# A minibinder against the RNA-binding domain of ribonuclease 3

The target is the double-stranded RNA-binding domain (DRBM) of ribonuclease 3 from Rhizobium etli.

Target sequence: DAKTELQEWSHAKFGVTPLYRVDERSGPDHDPRFKVTVEVAGIKPETGVERSKRAAEQVAATKMLEREGI

Starting binder, 86 residues: QNIIQRETRSTANYVKYLRERIEKLKAGKYGKGTKAERREDLRISLEYTKELAERVLERAERAGDEEEVKTLKELIKEIEELLKEL

In silico complex, binder last:
């Protein structure tokens, strides 16, 4: 899974752990949307938007992995 | 103080990583996607890292952290050279 891959890469390359933060929660209570940003120290952040926090985190992680050529 | 030192170290580590990726790109080792896409990703990352380094440099100068000032100026110069190599 993308979060695990990003964790392993971040730890192996830089000795740090990715940090995820929820930037925004929107939409009705029964159909919410979460905007999440992943940060790795010194690296341009990425964002994901999904119907759950965990799904948004996976999207953000996937984007970062693709950007970094992993 | 410790924060600036930590940020300087993180920036230096990422610049080293970006240098390695640029060398791989030049050798045709760029992973998934197209060479053009990976080059643009690297340009964006270098520009972001330069802006970050400039902000840390300003804080280091105000704090009188001369060691970090010297390091950050060298890092910014290296980033500018890497951008030319793309």
């Amino acid at each position: 899974d993308a979060k695990t891959e990003l964790q392993e890469w971040s730890h192996a390359k830089f000795g740090v752990t990715p940090l995820y933060r929820v930037d925004e929660r929107s939409g009705p209570d029964h159909d919410p949307r979460f905007k999440v940003t992943v940060e790795v120290a010194g690296i341009k952040p990425e964002t994901g938007v999904e119907r759950s926090k965990r799904a948004a985190e996976q999207v953000a992680a996937t984007k970062m992995l693709e950007r970094e050529g992993i | 103080q410790n924060i600036i030192q930590r940020e300087t170290r993180s920036t230096a580590n990422y610049v080293k990583y970006l240098r390695e990726r640029i060398e791989k790109l030049k050798a045709g080792k760029y992973g998934k996607g197209t060479k053009a896409e990976r080059r643009e990703d690297l340009r964006i990352s270098l520009e972001y890292t330069k802006e970050l380094a400039e902000r840390v440099l300003e804080r280091a100068e105000r704090a009188g952290d001369e060691e970090e000032v010297k390091t950050l100026k060298e890092l910014i110069k290296e980033i500018e050279e890497l951008l030319k190599e793309l």

The site on the target has three parts: a helical face carrying W9, K13 and F14, a loop running from A41 to P45, and the charged pair R67 and E68 on the C-terminal helix.

At the start, helix 1 of the binder lays Y14 and Y17 against target F14 and its neighbours, while binder R21 pairs with target E68. On helix 2, binder D41 lies against target R67, and binder I44, Y48 and L52 cover the target loop. All structures and binding changes here are computational predictions, not experimental observations. Each step is compared with the parent sequence, the best design up to that point.

## The target loop and the margins of the site

Y48K is predicted to destabilize the complex severely. The tyrosine on helix 2 rests against target I43, K44 and P45, whereas the lysine variant cannot be placed reliably. Lysine probably fails to replace the ring's broad surface, and it would bring a positive charge toward target K44.

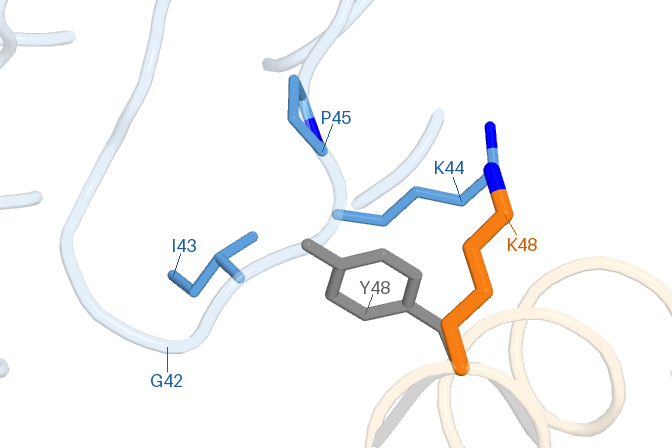
Y48K laid onto the parent's pose, with the old side chain in gray, the new one in orange and target G42, I43, K44 and P45 in blue. Throughout, dashed lines are the polar contacts of just the one model drawn; some don't hold up in repeat predictions, and the text doesn't count them.

R9Q, on helix 1, is predicted to be neutral. Neither side chain keeps a contact with the target, so the charge appears dispensable. The parent sequence stays as it is, since only changes that rank higher are carried forward.

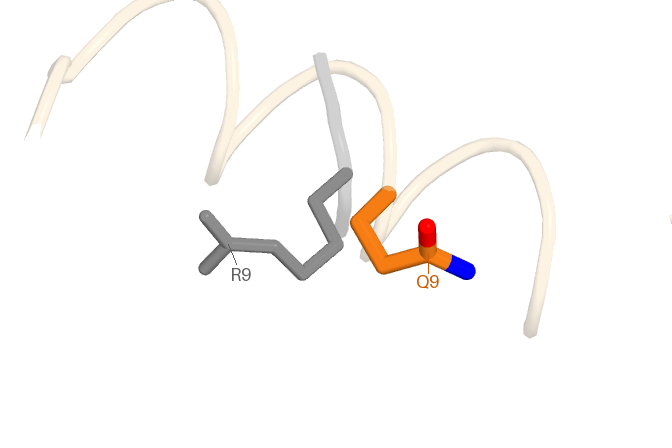
R9Q, with no target residue near enough to be drawn.

With S45K, the design ranks lower. This helix 2 serine only grazes target R67 and E68, and with lysine the binding mode becomes uncertain. A lysine could in principle pair with the glutamate, but it may be too long for the space or too close to the arginine.

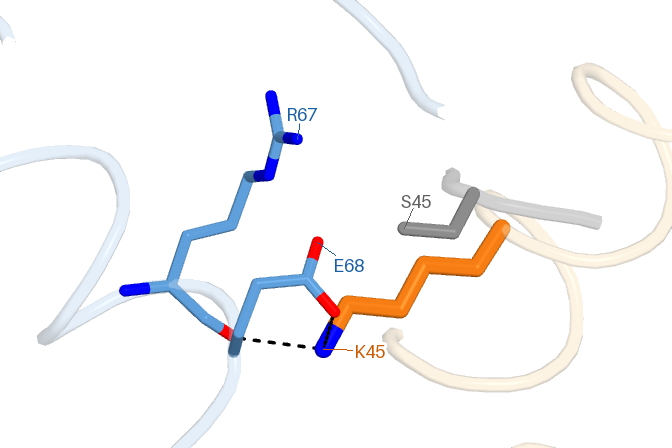
S45K beside target R67 and E68.

S10A leaves the ranking essentially unchanged. On helix 1, the serine brushes target A41 and the alanine brushes target G42. Such marginal contacts seem to make little use of the hydroxyl.

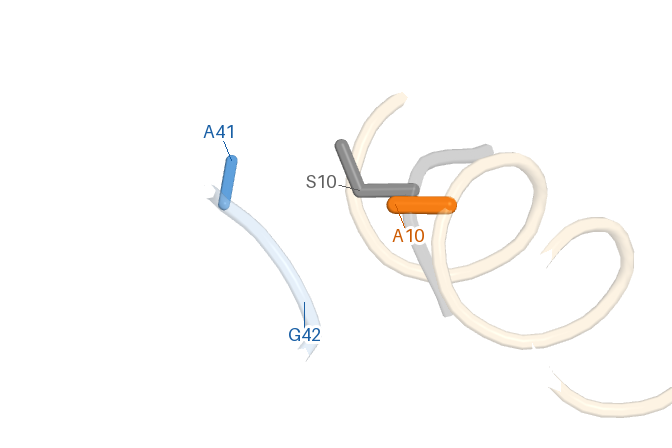
S10A with target A41 and G42.

K32R, in a binder loop, is also predicted to be neutral. The lysine just reaches target I70, and the arginine forms a hydrogen bond to that residue's backbone. A bond between a loop and a chain terminus, both likely mobile and solvated, may be worth little.

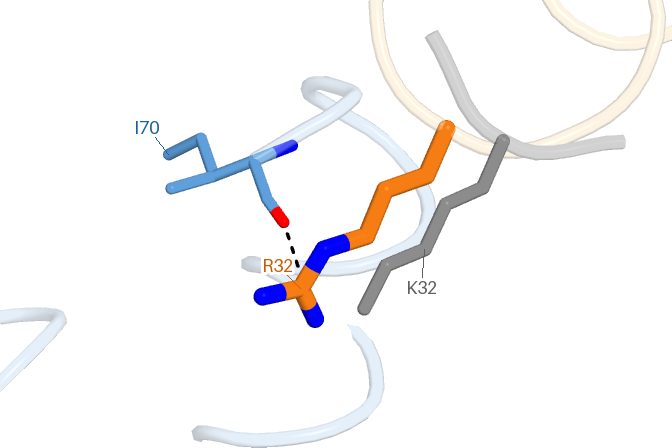
K32R near target I70.

## The nonpolar surface around target F14 and I43

By the model, Y14M makes the design much less likely to bind. The tyrosine lies against target F14 and I43 and hydrogen-bonds to target E68; with methionine, no dependable arrangement emerges. A long, flexible side chain plausibly still takes up room while supplying neither the ring nor the hydroxyl that this pose uses.

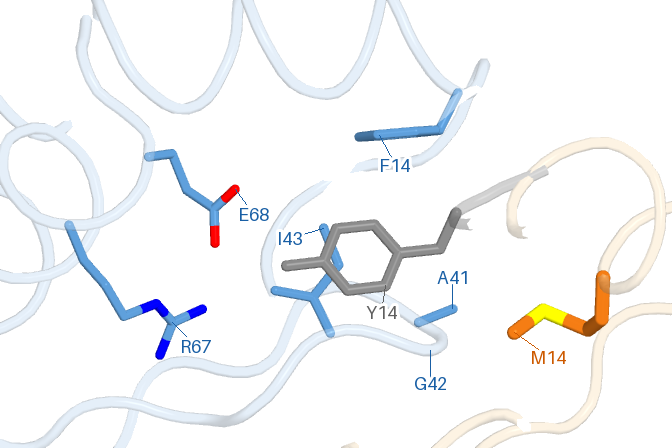
Y14M overlaid on the parent's pose, with target F14, A41, G42, I43, R67 and E68.

The next step, N13F, ranks far lower. The helix 1 asparagine makes only glancing contact with target F14. One might expect a phenylalanine to stack there, but the model loses confidence in the complex altogether. The ring may be too bulky, though the contacts do not establish the cause.

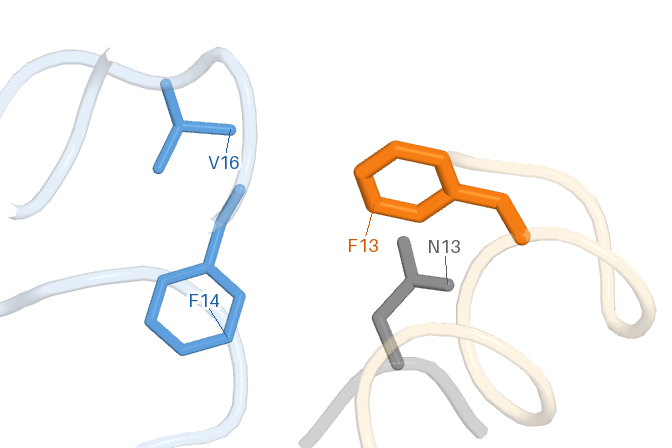
N13F overlaid on the parent's pose, with target F14 and V16.

Y48W is predicted to stabilize the complex. Tryptophan retains the tyrosine's contacts with target I43, K44 and P45 and extends to G42. Glycine leaves the loop backbone exposed and proline offers a nonpolar ring, a surface that probably suits the wider indole. W48 enters the parent sequence.

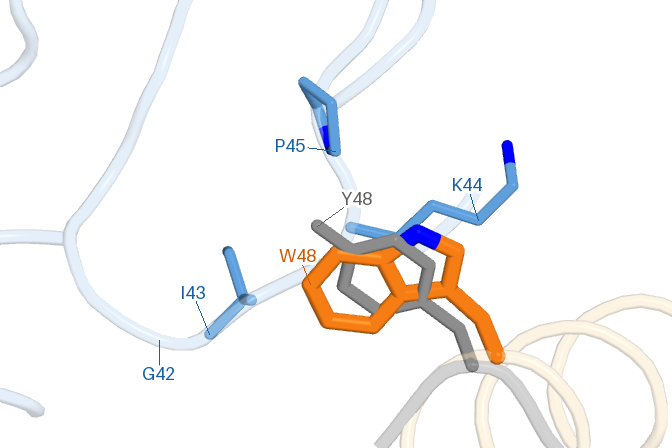
Y48W against target G42, I43, K44 and P45.

## Helix 1 between target E68 and F14

R21Q is predicted to be strongly deleterious in this parent. The arginine lies against target E68, forms a salt bridge with it and hydrogen-bonds to the backbone of target R67. The glutamine variant has no well-defined placement, which suggests that this pose depends on the arginine's reach and charge.

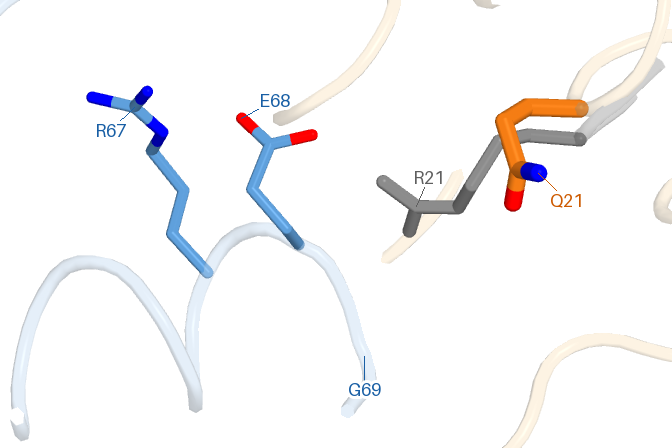
R21Q with target R67, E68 and G69.

Y14V ranks far higher and is carried forward. The tyrosine contacts target F14 and I43, while valine keeps only F14, and the binder shifts on the target. Binder N13 now settles against target F14, and binder D41 meets target K44 in a salt bridge. Binder K24 no longer sits near the like charge of target K13. In exchange, binder K32 loses contact with target I70, as does binder W48 with target I43.

The gain probably comes from this reseating, which a compact, branched side chain may allow where a long methionine does not. Methionine was tried before W48 was present, however, so the comparison is imperfect.

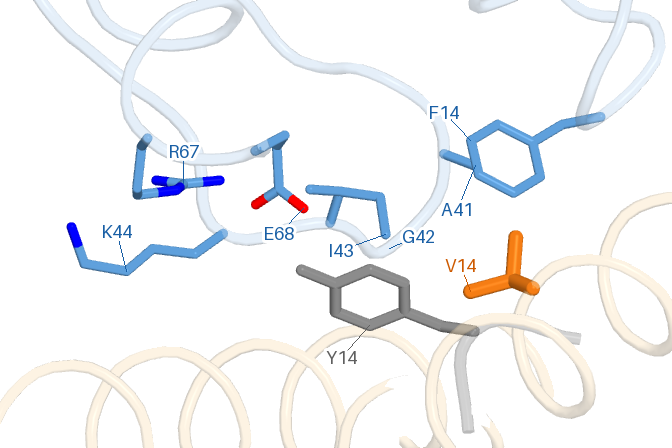
Y14V among target F14, A41, G42, I43, K44, R67 and E68.

## Serines facing the target backbone

S10A, made in the new parent sequence, has no appreciable predicted effect. The serine now hydrogen-bonds to the backbone of target F14, while alanine only skims target F14 and V16. Perhaps water satisfies that backbone group just as well.

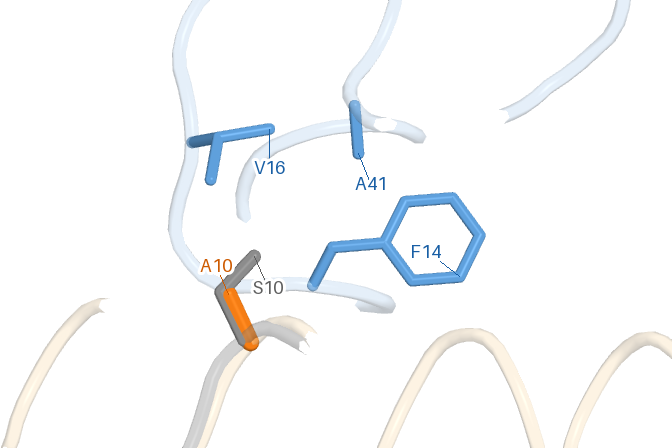
S10A with target F14, V16 and A41.

S45A is predicted to destabilize the complex greatly. In the shifted pose, the serine fits against target I43 and hydrogen-bonds to the backbone of target K44. Without its hydroxyl, the model finds no convincing way to seat the binder. Together with the earlier lysine result, this suggests a position that needs to be both small and polar. The same substitution can thus be harmless at one hydrogen-bonded serine and costly at another.

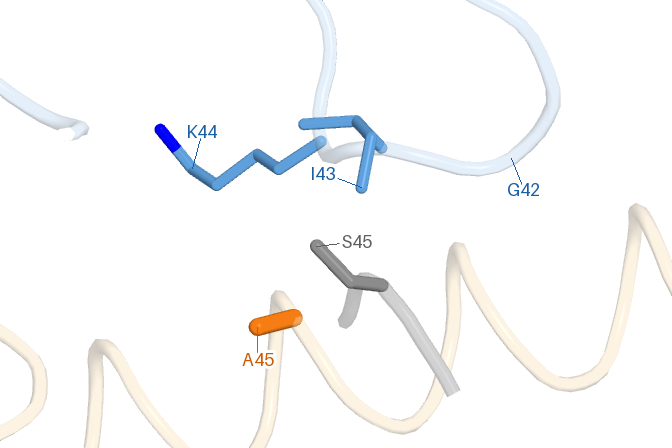
S45A overlaid on the parent's pose, with target G42, I43 and K44.

## The helical face at target W9, K13 and F14

With Y17H, the design falls far down the ranking. The tyrosine spans target W9, K13, F14 and I43 and hydrogen-bonds to target E68. Histidine preserves all of these except the contact with I43. The hydrogen bond alone seems insufficient, and the larger, less polar ring is probably needed to bridge the target's helix and loop.

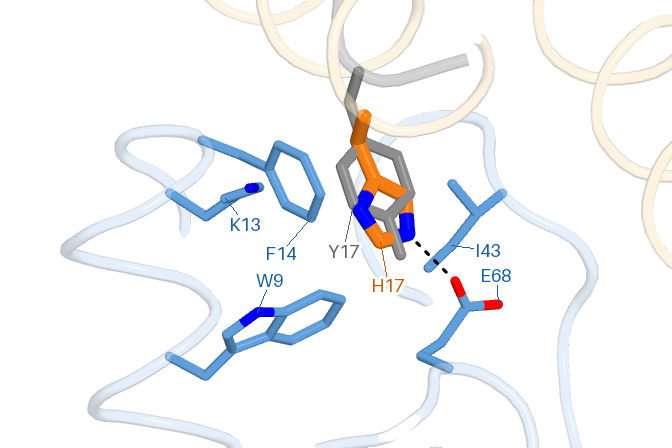
Y17H with target W9, K13, F14, I43 and E68.

N13D makes binding much less likely, by the model. The asparagine now rests on target F14, and the aspartate variant cannot be positioned with confidence. The two side chains are nearly the same size, so the likely cost is stripping water from a charge next to an aromatic ring.

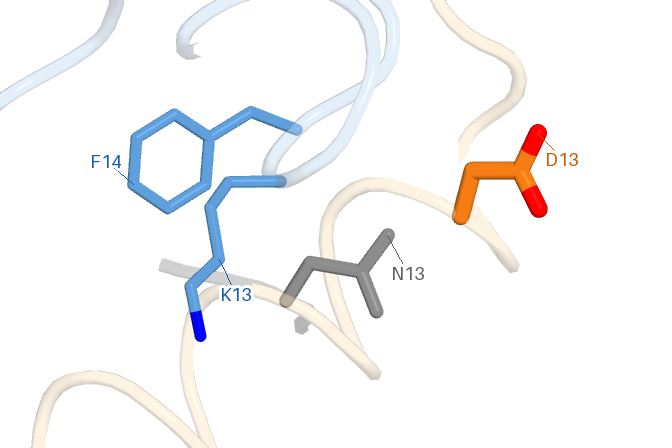
N13D overlaid on the parent's pose, with target K13 and F14.

## The charged rim

R21E is predicted to be highly deleterious. The salt bridge to target E68 gives way to two neighbouring negative charges, and the binder moves. Binder E20 gains a salt bridge with target K13, and binder W48 and L52 pick up target K44 and G42, respectively. But binder Y17 comes away from target W9 and K13, and binder D41 loses its packing against target K44. Repulsion seems to push the binder into a poorer fit, despite the new contacts.

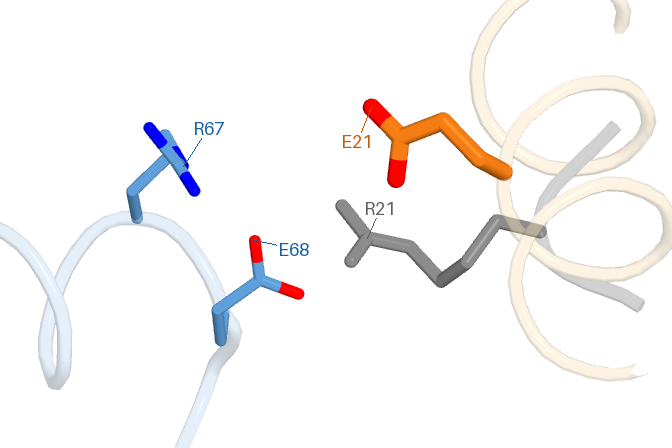
R21E beside target R67 and E68.

R21Q, now in the parent containing V14, ranks higher and is kept. Glutamine gives up the salt bridge to target E68 and makes no lasting contact of its own. Binder R38, on helix 2, pairs with that glutamate instead, although it also comes near target R67.

This same change ranked far lower before Y14V, when binder R21 also held the target backbone. After the shift it has only the salt bridge, a role that R38 can apparently take over, and neutral glutamine avoids the repulsion of glutamate. The contacts do not fully explain why the exchange is a net gain.

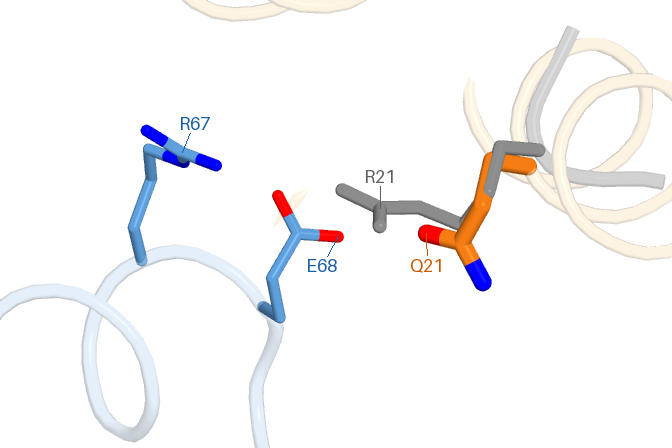
R21Q beside target R67 and E68.

E20K ranks about level with the parent sequence and is not kept. The helix 1 glutamate scarcely reaches target K13, and lysine makes no persistent contact. The position is probably too peripheral for a charge reversal to matter.

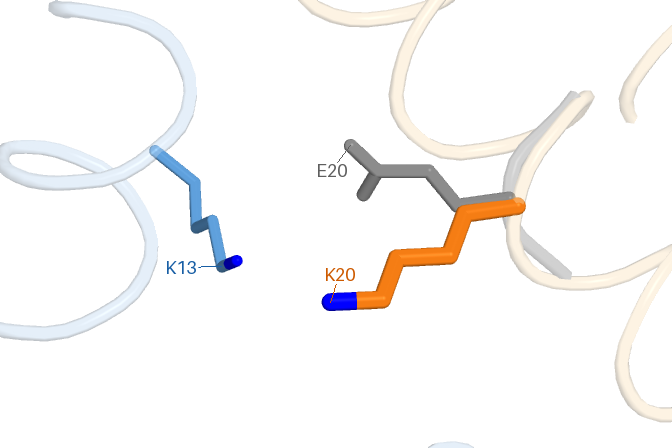
E20K near target K13.

## The interface as a whole

The best design carries Y14V, R21Q and Y48W. It ranks far above the start, and its interface is predicted with confidence.

Final sequence: QNIIQRETRSTANVVKYLREQIEKLKAGKYGKGTKAERREDLRISLEWTKELAERVLERAERAGDEEEVKTLKELIKEIEELLKEL

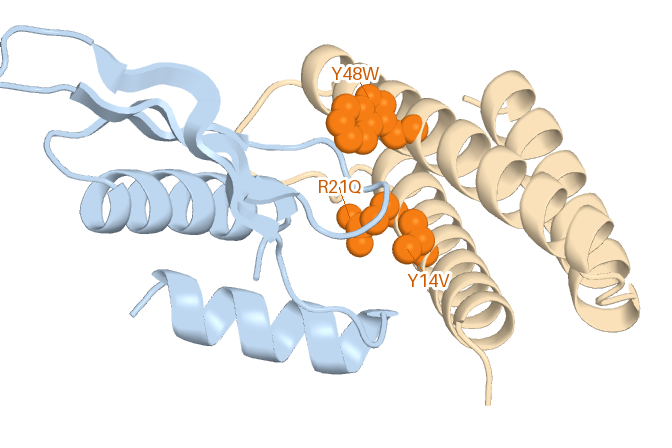
The final complex, with the target in pale blue, the binder in pale orange and the side chains that differ from the start as orange spheres.

Around target F14, the predictions favor three side chains from helix 1: a neutral amide at 13, a compact valine at 14, and a tyrosine at 17 that also reaches target W9, I43 and E68. Along the target loop, they favor a broad aromatic at binder position 48, with tryptophan over target G42 and P45, and a small hydroxyl at 45 to bond to the backbone of target K44.

Binder D41 and I44 meet target K44, binder L52 covers target A41, and binder R38 pairs with target E68, though none of these four was varied. With R38 in that role, the predictions prefer glutamine at 21. The changes tried at binder positions 9, 10, 20 and 32 make little difference.

The predictions argue against negative charge at binder positions 13 and 21, phenylalanine at 13, histidine at 17 and alanine at 45. In the starting design they also disfavor lysine at 45 or 48 and methionine at 14. Each preference belongs to the pose in which it is found, so a rejected change can deserve another look once the binder has moved.